# Nanobody variants against a SnoaL-like enzyme

The surface covered by this nanobody combined a helical edge, neighbouring loops and a stretch of sheet, with charged and hydrophobic side chains close together. It belonged to a putative SnoaL-like aldol condensation-catalyzing enzyme from Eubacteriales. Every structure and outcome here was computed, and none was measured.

Target sequence: MTNKEVVAAMYKEFFNDHDVNAALKYVREDYIQHNPGVTQGRAGLMEGFAKKFEVDPTFHLEIKMMIEDGDMIAVYLKNVDPEGNTKCRVVDIYRMEDGKLAEHWDVLQPC

Starting nanobody: QVQLVETGGGLVQPGGSLRLSCTASGFTFSDYQMNWVRQAPGKGLEWLSSINAASGTTTYADSVKGRFTISRDNAKNTLYLQMNSLQPDDTAVYFCAREDASGGGSGEFYWGQGTQVTVSS

Co-folded model of the target and the binder:
Amino acid sequence: MTNKEVVAAMYKEFFNDHDVNAALKYVREDYIQHNPGVTQGRAGLMEGFAKKFEVDPTFHLEIKMMIEDGDMIAVYLKNVDPEGNTKCRVVDIYRMEDGKLAEHWDVLQPC
Amino acid sequence: QVQLVETGGGLVQPGGSLRLSCTASGFTFSDYQMNWVRQAPGKGLEWLSSINAASGTTTYADSVKGRFTISRDNAKNTLYLQMNSLQPDDTAVYFCAREDASGGGSGEFYWGQGTQVTVSS
């Protein structure tokens, strides 16, 4: 799989199908997050989103653009409600390592 | 530090109404989507309703649609839930929640201690 294909699969399976075990395929164990207050690592990502999917079963992200430069991927996306209205615009930035997500930054614009 | 304090719970008869309030501090309230969730005795968390930060667009779980109304007053840093036509199955602890991170970061919620709502004859 290409790095873009791995990222797209992660959005489909983990973030949109709400299957936290997809991270075992696509995310490095030592995953680094730059958001303040998050639990680090792949295990932290899985635990945090398991809770999020339980309390927000409508969570959904629409990819609008993906830009790749070397091992870096930027994803412009929208967090949307069930009617398709934009809740938030997001740019996710990932560093890829050995075909997996290794490090994450984001910028959010609330709507 | 983020704090959310829920109030307005109590005992009410079936068919009754309550209005819950949630006062927020330690963050810019108007920047965040806010949610109401509940936990009935011995059950998991159930999402009820959300309200967007900027647009004020609301969404509801089917179980409460038409009976509950979410609203916010950004000037008072306060989230509200108007609950009408309450039934015994609405008995739960009610939490307001700030939804964090909408992308590849942690999706954890912040919530307080909750407020008890009991619906019984």
């Amino acid at each position: 799989m290409t790095n873009k294909e791995v990222v797209a699969a992660m959005y489909k399976e983990f973030f949109n199908d709400h299957d936290v075990n997809a991270a075992l395929k696509y995310v490095r164990e030592d995953y680094i997050q730059h958001n303040p207050g998050v639990t680090q690592g792949r295990a932290g990502l899985m635990e945090g989103f398991a809770k999020k999917f339980e309390v927000d079963p409508t969570f959904h992200l629409e990819i609008k653009m993906m830009i790749e430069d070397g091992d870096m991927i930027a994803v412009y996306l929208k967090n949307v409600d069930p009617e398709g209205n934009t809740k938030c615009r997001v740019v996710d930035i990932y560093r890829m390592e050995d075909g997996k997500l290794a490090e994450h930054w984001d910028v959010l614009q609330p709507c | 530090q983020v704090q959310l304090v829920e109030t307005g719970g109590g005992l009410v008869q079936p068919g009754g109404s309550l209005r819950l309030s949630c006062t927020a501090s330690g963050f810019t309230f108007s920047d965040y989507q806010m949610n109401w969730v509940r936990q009935a005795p011995g059950k998991g968390l159930e999402w009820l309703s959300s309200i967007n930060a900027a647009s004020g667009t609301t969404t509801y779980a089917d179980s409460v649609k038409g009976r509950f109304t979410i609203s916010r007053d950004n000037a008072k840093n306060t989230l509200y839930l108007q609950m009408n036509s309450l039934q015994p199955d609405d008995t739960a602890v009610y939490f307001c929640a700030r939804e964090d991170a909408s992308g590849g970061g942690s999706g954890e919620f912040y919530w307080g201690q909750g407020t008890q709502v009991t619906v019984s004859s």

Residues are numbered sequentially along each chain, without an antibody numbering scheme. Mutations always refer to the binder. Each candidate was made from the parent, meaning the best design up to that point, and compared with it.

## 1. D31->V + E99->H

In simulations of the complex, the D31->V + E99->H variant was predicted to bind far less favorably than the parent. In CDR1, D31 had only grazed target P110, whereas E99 in CDR3 had formed a salt bridge with target K52, despite lying near the acidic target D56. The candidate could not be placed reliably. Losing the bridge was a plausible cause, but neither mutation was tested alone.

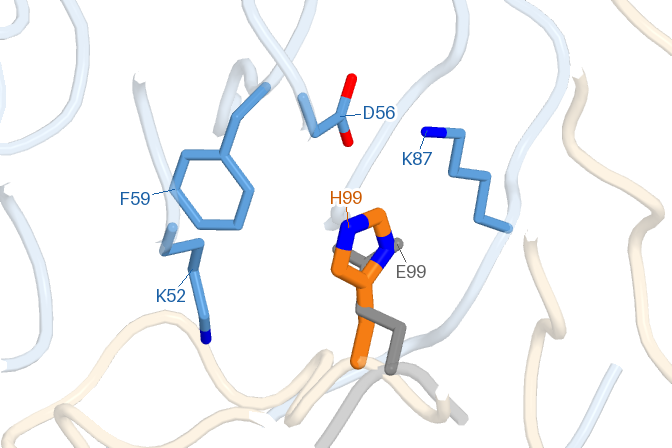
E99->H beside target K52, D56 and K87, with the old side chain gray, the new one orange and target residues blue. The close-ups each come from a single predicted structure, whose polar contacts are dashed; the text follows the consensus of the predictions, so the two can differ.

## 2. Q33->D

For the binder carrying Q33->D, predicted association was strongly disfavored relative to the parent. This CDR1 glutamine had hydrogen-bonded to target K87, and the variant had no dependable pose. Aspartate could in principle pair with lysine, so the contacts did not explain the result.

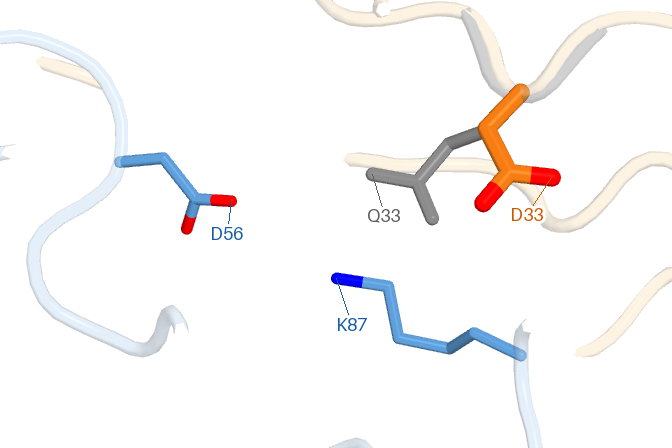
Q33->D near target D56 and K87, with the variant laid onto the parent's pose.

## 3. G103->A + G104->L

The predicted affinity of G103->A + G104->L was compromised. In CDR3, G103 had lain lightly against target F15, F49, L61, V90 and D92, while the G104 backbone had hydrogen-bonded to target Y31 and D92. No convincing complex emerged. Although the surroundings were largely hydrophobic, the loop may have needed glycine's small size or backbone freedom.

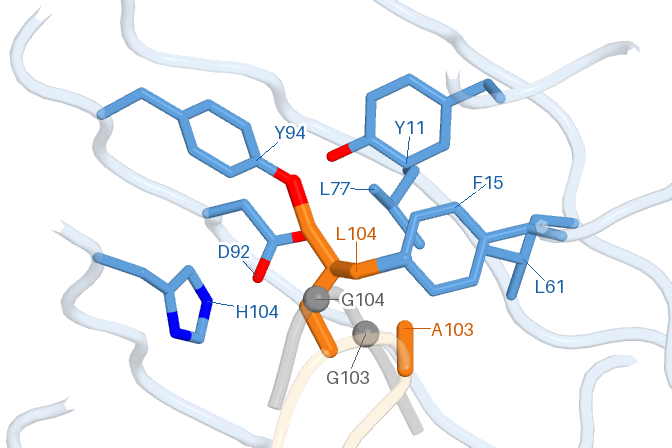
G103->A + G104->L among target F15, L61, D92 and Y94.

## 4. D100->W + G103->Y

The modelled D100->W + G103->Y variant seemed to bind less strongly than the parent. D100 in CDR3 had made a backbone hydrogen bond to target K52, and G103 had skimmed the hydrophobic patch. The new placement was uncertain, perhaps because the loop could not accommodate one or both rings.

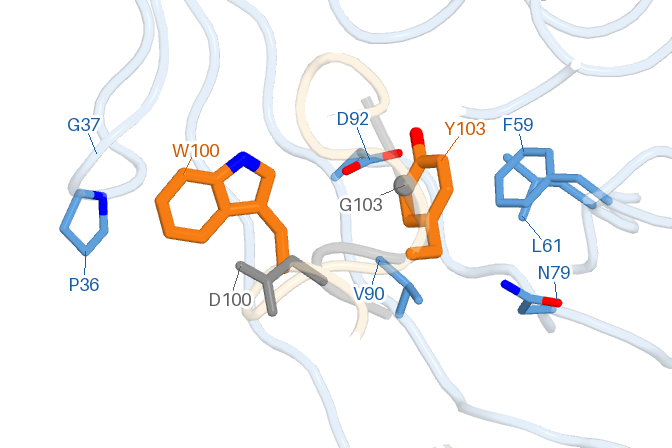
D100->W + G103->Y laid onto the parent's pose, near target P36, F59, L61 and V90.

## 5. F109->W

The F109->W variant's affinity was estimated to be close to the parent's. This CDR3 phenylalanine had rested against target K52 and V55, whereas tryptophan only brushed K52. Backbone hydrogen bonds appeared from binder S102 to target N79 and from binder S106 to target Q33, possibly offsetting the lost packing. The parent was retained.

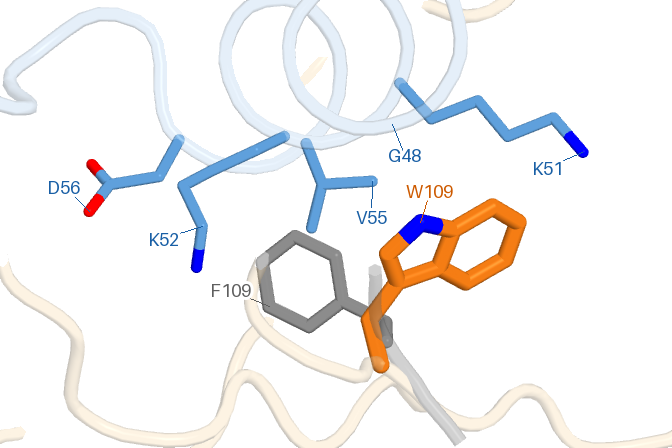
F109->W beside target K51, K52 and V55.

## 6. G103->H + G107->L

In simulations, G103->H + G107->L was predicted to bind less favorably than the parent. Both CDR3 glycines had made only light contact, G107 with target F49 and K52, yet replacing them left the pose unresolved. Light contact apparently did not guarantee room for a side chain.

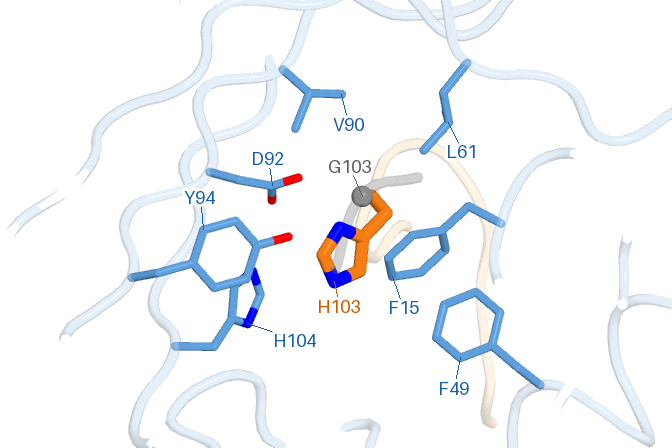
G103->H among target F15, F49, L61 and D92.

## 7. G104->V

With G104->V, modelled association was disfavored relative to the parent. No trustworthy pose remained to show the glycine's backbone bonds to target Y31 and D92. This single mutation implicated position 104 directly: beta-branched valine probably crowded the site or restricted the backbone shape those bonds required.

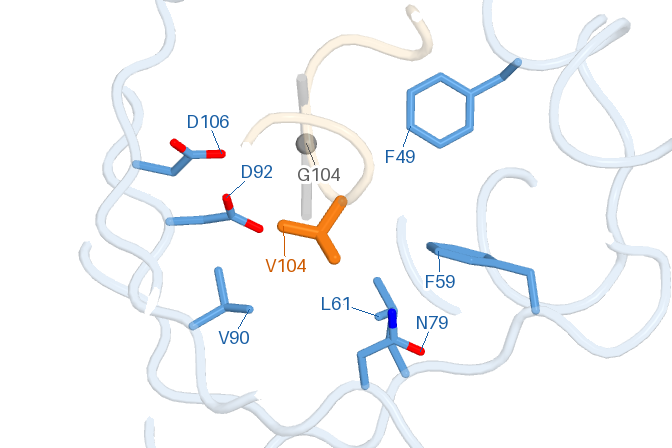
G104->V among target F49, V90, D92 and D106.

## 8. S102->N

Predicted affinity for S102->N was essentially unaltered. The CDR3 serine had sat loosely by target F59, L61, N79, V90 and L108, and asparagine made a backbone hydrogen bond to N79. In the binder's framework, V37 gained packing against target V55, and L45 a backbone bond to target E54. These additions brought no clear advantage, and the mutation was not kept.

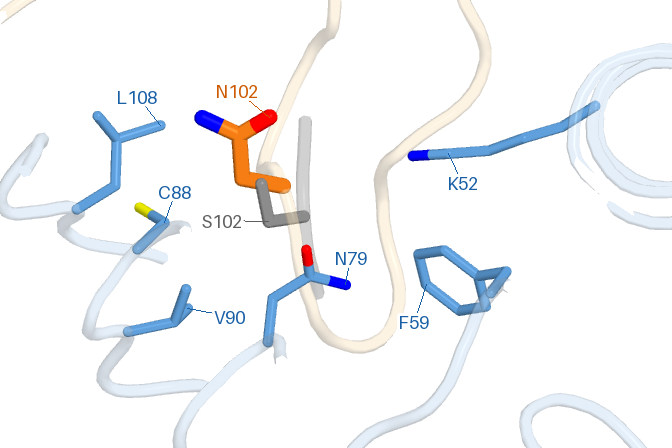
S102->N near target F59, N79 and V90.

## 9. N52->Y

The modelled N52->Y variant seemed to bind far more strongly than the parent. In CDR2, asparagine had scarcely reached target K87 and C111. Tyrosine hydrogen-bonded to target T58 and packed against D81, P82 and K87, suggesting that a broad ring with a polar tip suited this loop-rich surface.

Nearby, binder S55 gained a hydrogen bond to target D81 and packing with N85, and binder T57 bonded to target E83, although binder A54 lost its packing against target C111. This candidate became the parent.

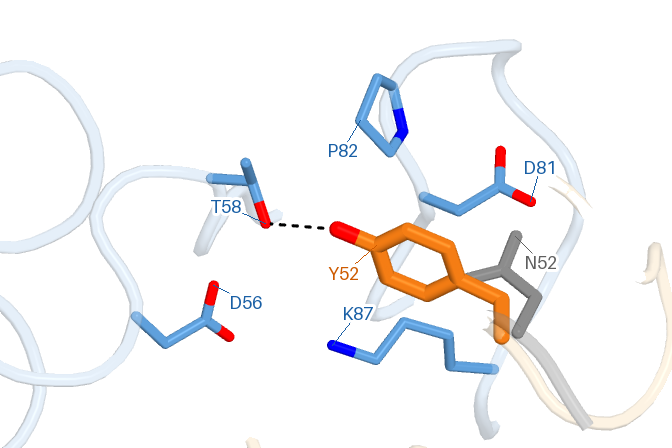
N52->Y beside target T58, D81, P82 and K87, with the old binder laid onto the new pose.

## 10. S50->R

The affinity of S50->R was estimated to be far lower than the parent's. This CDR2 serine had just reached target D56. Arginine formed a salt bridge there but also pressed against the positive target K87. The binder shifted: its Q33 traded hydrogen bonds to target D56 and K87 for one to the K87 backbone, and its W47 left target P57. Bulk and repulsion probably outweighed the new bridge.

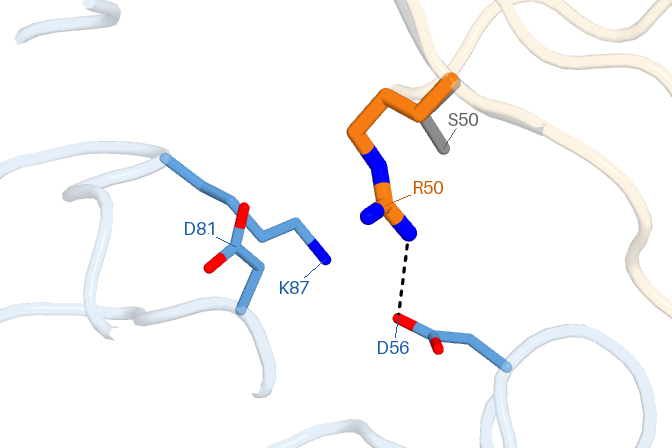
S50->R near target D56 and K87, with the old binder laid onto the new pose.

## 11. S106->P

In the simulated complex, S106->P was predicted to bind more favorably than the parent. Where the CDR3 serine had merely grazed target F49, proline packed against target V38, G48 and F49, and its backbone hydrogen-bonded to target K52. The nonpolar ring likely suited this patch and may also have steadied a glycine-rich loop. The mutation was carried forward.

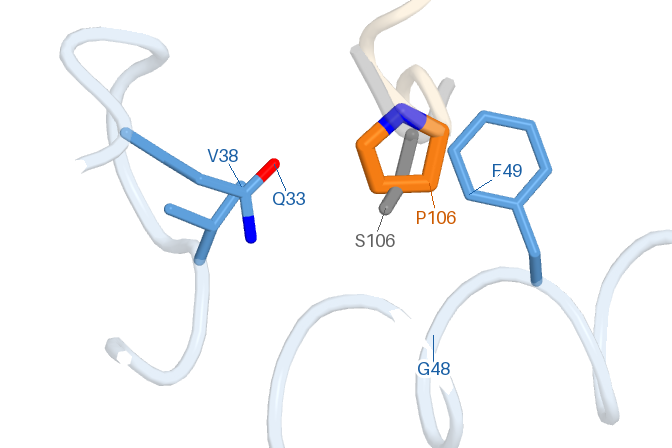
S106->P beside target V38, G48 and F49.

## 12. S55->D + T57->S

For the binder carrying S55->D + T57->S, predicted association was favored over the parent. In CDR2, S55 had hydrogen-bonded to target D81, while aspartate bonded to target N85 and brought a like charge near D81. Position 57 gave up its hydrogen bond and packing with target E83. Binder A54 settled against target N85, and binder Y52 lost its packing with target K87. These mixed changes did not readily explain the gain. Both mutations entered the parent.

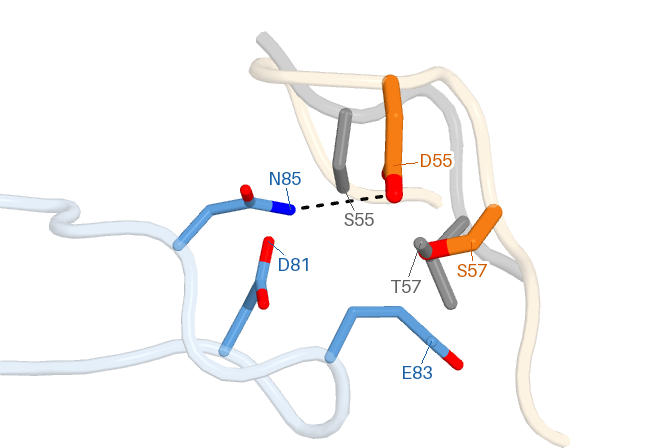
S55->D + T57->S near target D81, E83 and N85.

## 13. G105->L + P106->A

Predicted affinity for G105->L + P106->A was severely compromised. G105 had lightly contacted target N35, F49, D92, H104 and D106, next to the well-packed proline in CDR3. The candidate found no reliable position. Crowding by leucine, loss of the proline ring, or both could have been responsible.

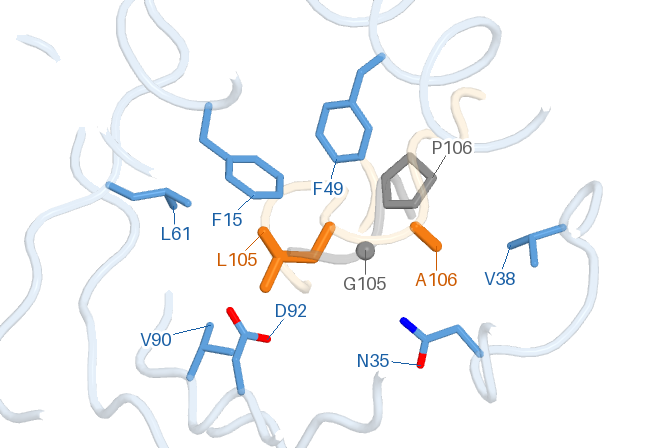
G105->L + P106->A among target N35, V38, F49 and D92.

## 14. Q33->N

The modelled Q33->N variant seemed to bind far less strongly than the parent. Glutamine had hydrogen-bonded to target D56 and K87, but asparagine hardly reached K87. Binder Y52 regained packing there, while binder V37, L45 and A54 lost contacts with target V55, E54 and N85, respectively. A neutral amide apparently needed glutamine's length at this position.

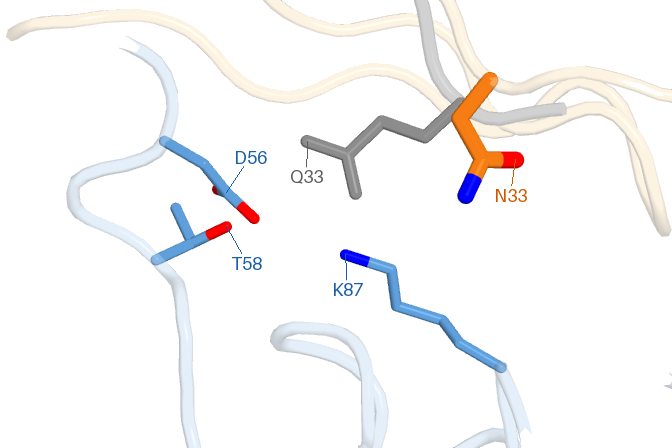
Q33->N near target D56, T58 and K87.

## 15. N35->W + A101->D

The affinity of N35->W + A101->D was estimated to be far below the parent's. N35 in CDR1 had brushed target V55, and A101 in CDR3 had nestled against target K87 and C88. No credible pose resulted. A bulky indole or a carboxylate in a snug site could each have been costly, and their effects were not separated.

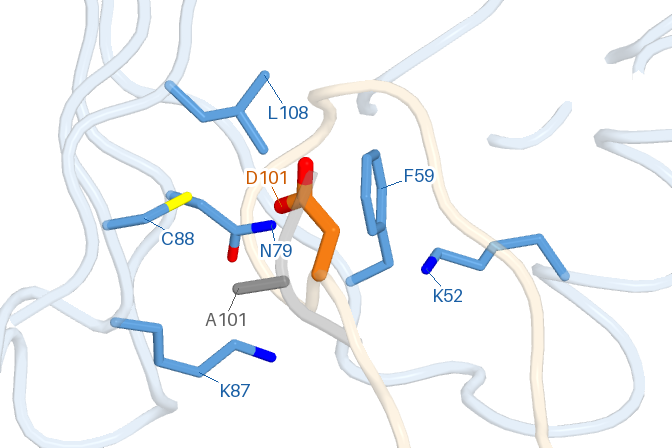
A101->D laid onto the parent's pose, near target N79, K87 and C88.

## 16. A54->L + D100->E

In simulations, A54->L + D100->E was predicted to bind less favorably than the parent. Leucine in CDR2 preserved the packing against target N85, glutamate in CDR3 kept the backbone bond to target K52, and binder E99 gained a salt bridge with target K87. The contacts offered no explanation for the decline.

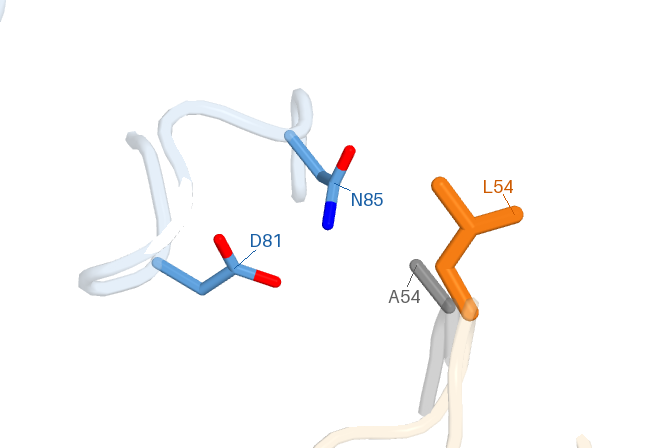
A54->L beside target D81 and N85.

## 17. Q33->D + F109->I

With Q33->D + F109->I, computed association was favored over the parent. Aspartate replaced glutamine's hydrogen bonds to target D56 and K87 with a salt bridge to K87. Isoleucine kept phenylalanine's packing against target K51 and K52 and added V55. Binder N35 and E99 also closed onto target V55, and E99 onto target K52, while framework V37, L45 and W47 lost contacts with that helix.

Both mutations were kept. Since Q33->D alone had fared very poorly in candidate 2, its effect probably depended on I109 or on the mutations adopted in between.

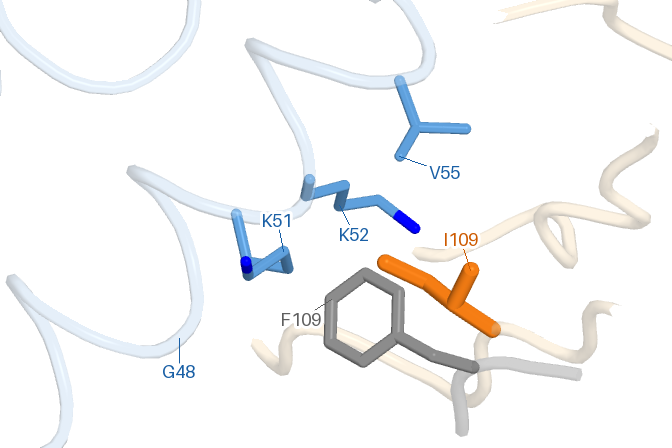
F109->I beside target K51, K52 and V55.

## 18. N35->G + D55->S

Predicted affinity for N35->G + D55->S was heavily compromised. Glycine lost asparagine's packing against target V55, and serine exchanged the hydrogen bond to target N85 for one to target D81. Although some packing appeared elsewhere, binder E99 lost its packing and salt bridge with target K52. A looser hold on the helix was a plausible cause, but neither mutation could be singled out.

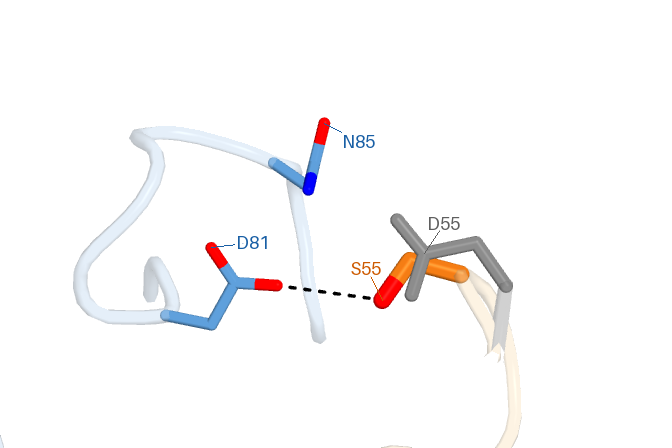
D55->S near target D81 and N85, with the old binder laid onto the new pose.

## 19. D100->R

The modelled D100->R variant seemed to bind far less strongly than the parent. Position 100 kept its backbone bond to target K52, but binder P106 lost its own bond to that lysine and gained packing with target Q33. A long, positive side chain may have disturbed the way CDR3 sat beside the lysine.

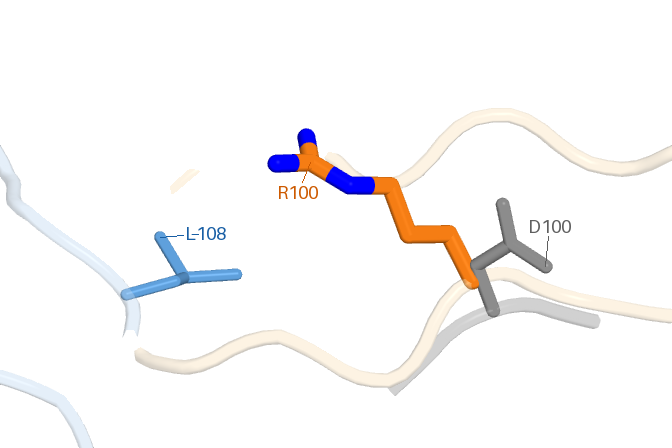
D100->R near target L108.

## What the predictions favored

The best design was candidate 17, predicted to bind far better than the start and modelled with a confident interface. It carried Q33->D + N52->Y + S55->D + T57->S + S106->P + F109->I.

Final sequence: QVQLVETGGGLVQPGGSLRLSCTASGFTFSDYDMNWVRQAPGKGLEWLSSIYAADGSTTYADSVKGRFTISRDNAKNTLYLQMNSLQPDDTAVYFCAREDASGGGPGEIYWGQGTQVTVSS

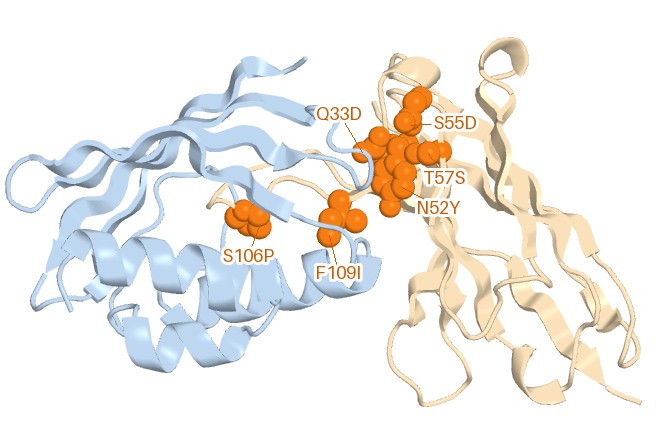
The whole final complex, with the target pale blue, the binder pale orange and side chains that differ from the start as orange spheres.

The clearest preferences came from single mutations: tyrosine at binder position 52, against target T58, D81 and P82, and proline at 106, against target V38 and F49. Along the helix bearing target K51, K52 and V55, the favored design combined a salt bridge from E99 with packing from N35, I109 and framework W111. Aspartates at binder positions 33 and 55 met target K87 and N85, respectively, although each was favored only alongside another mutation.

Within CDR3, the predictions favored a short acidic residue at 100, alanine at 101, a small polar residue at 102 and glycines at 103 to 105 and 107, with the backbone supplying much of the hydrogen bonding. Among those glycines, only 104 was tested alone. The predictions argued against adding bulk to that stretch, placing arginine at 50 or 100, or shortening position 33 to a neutral asparagine.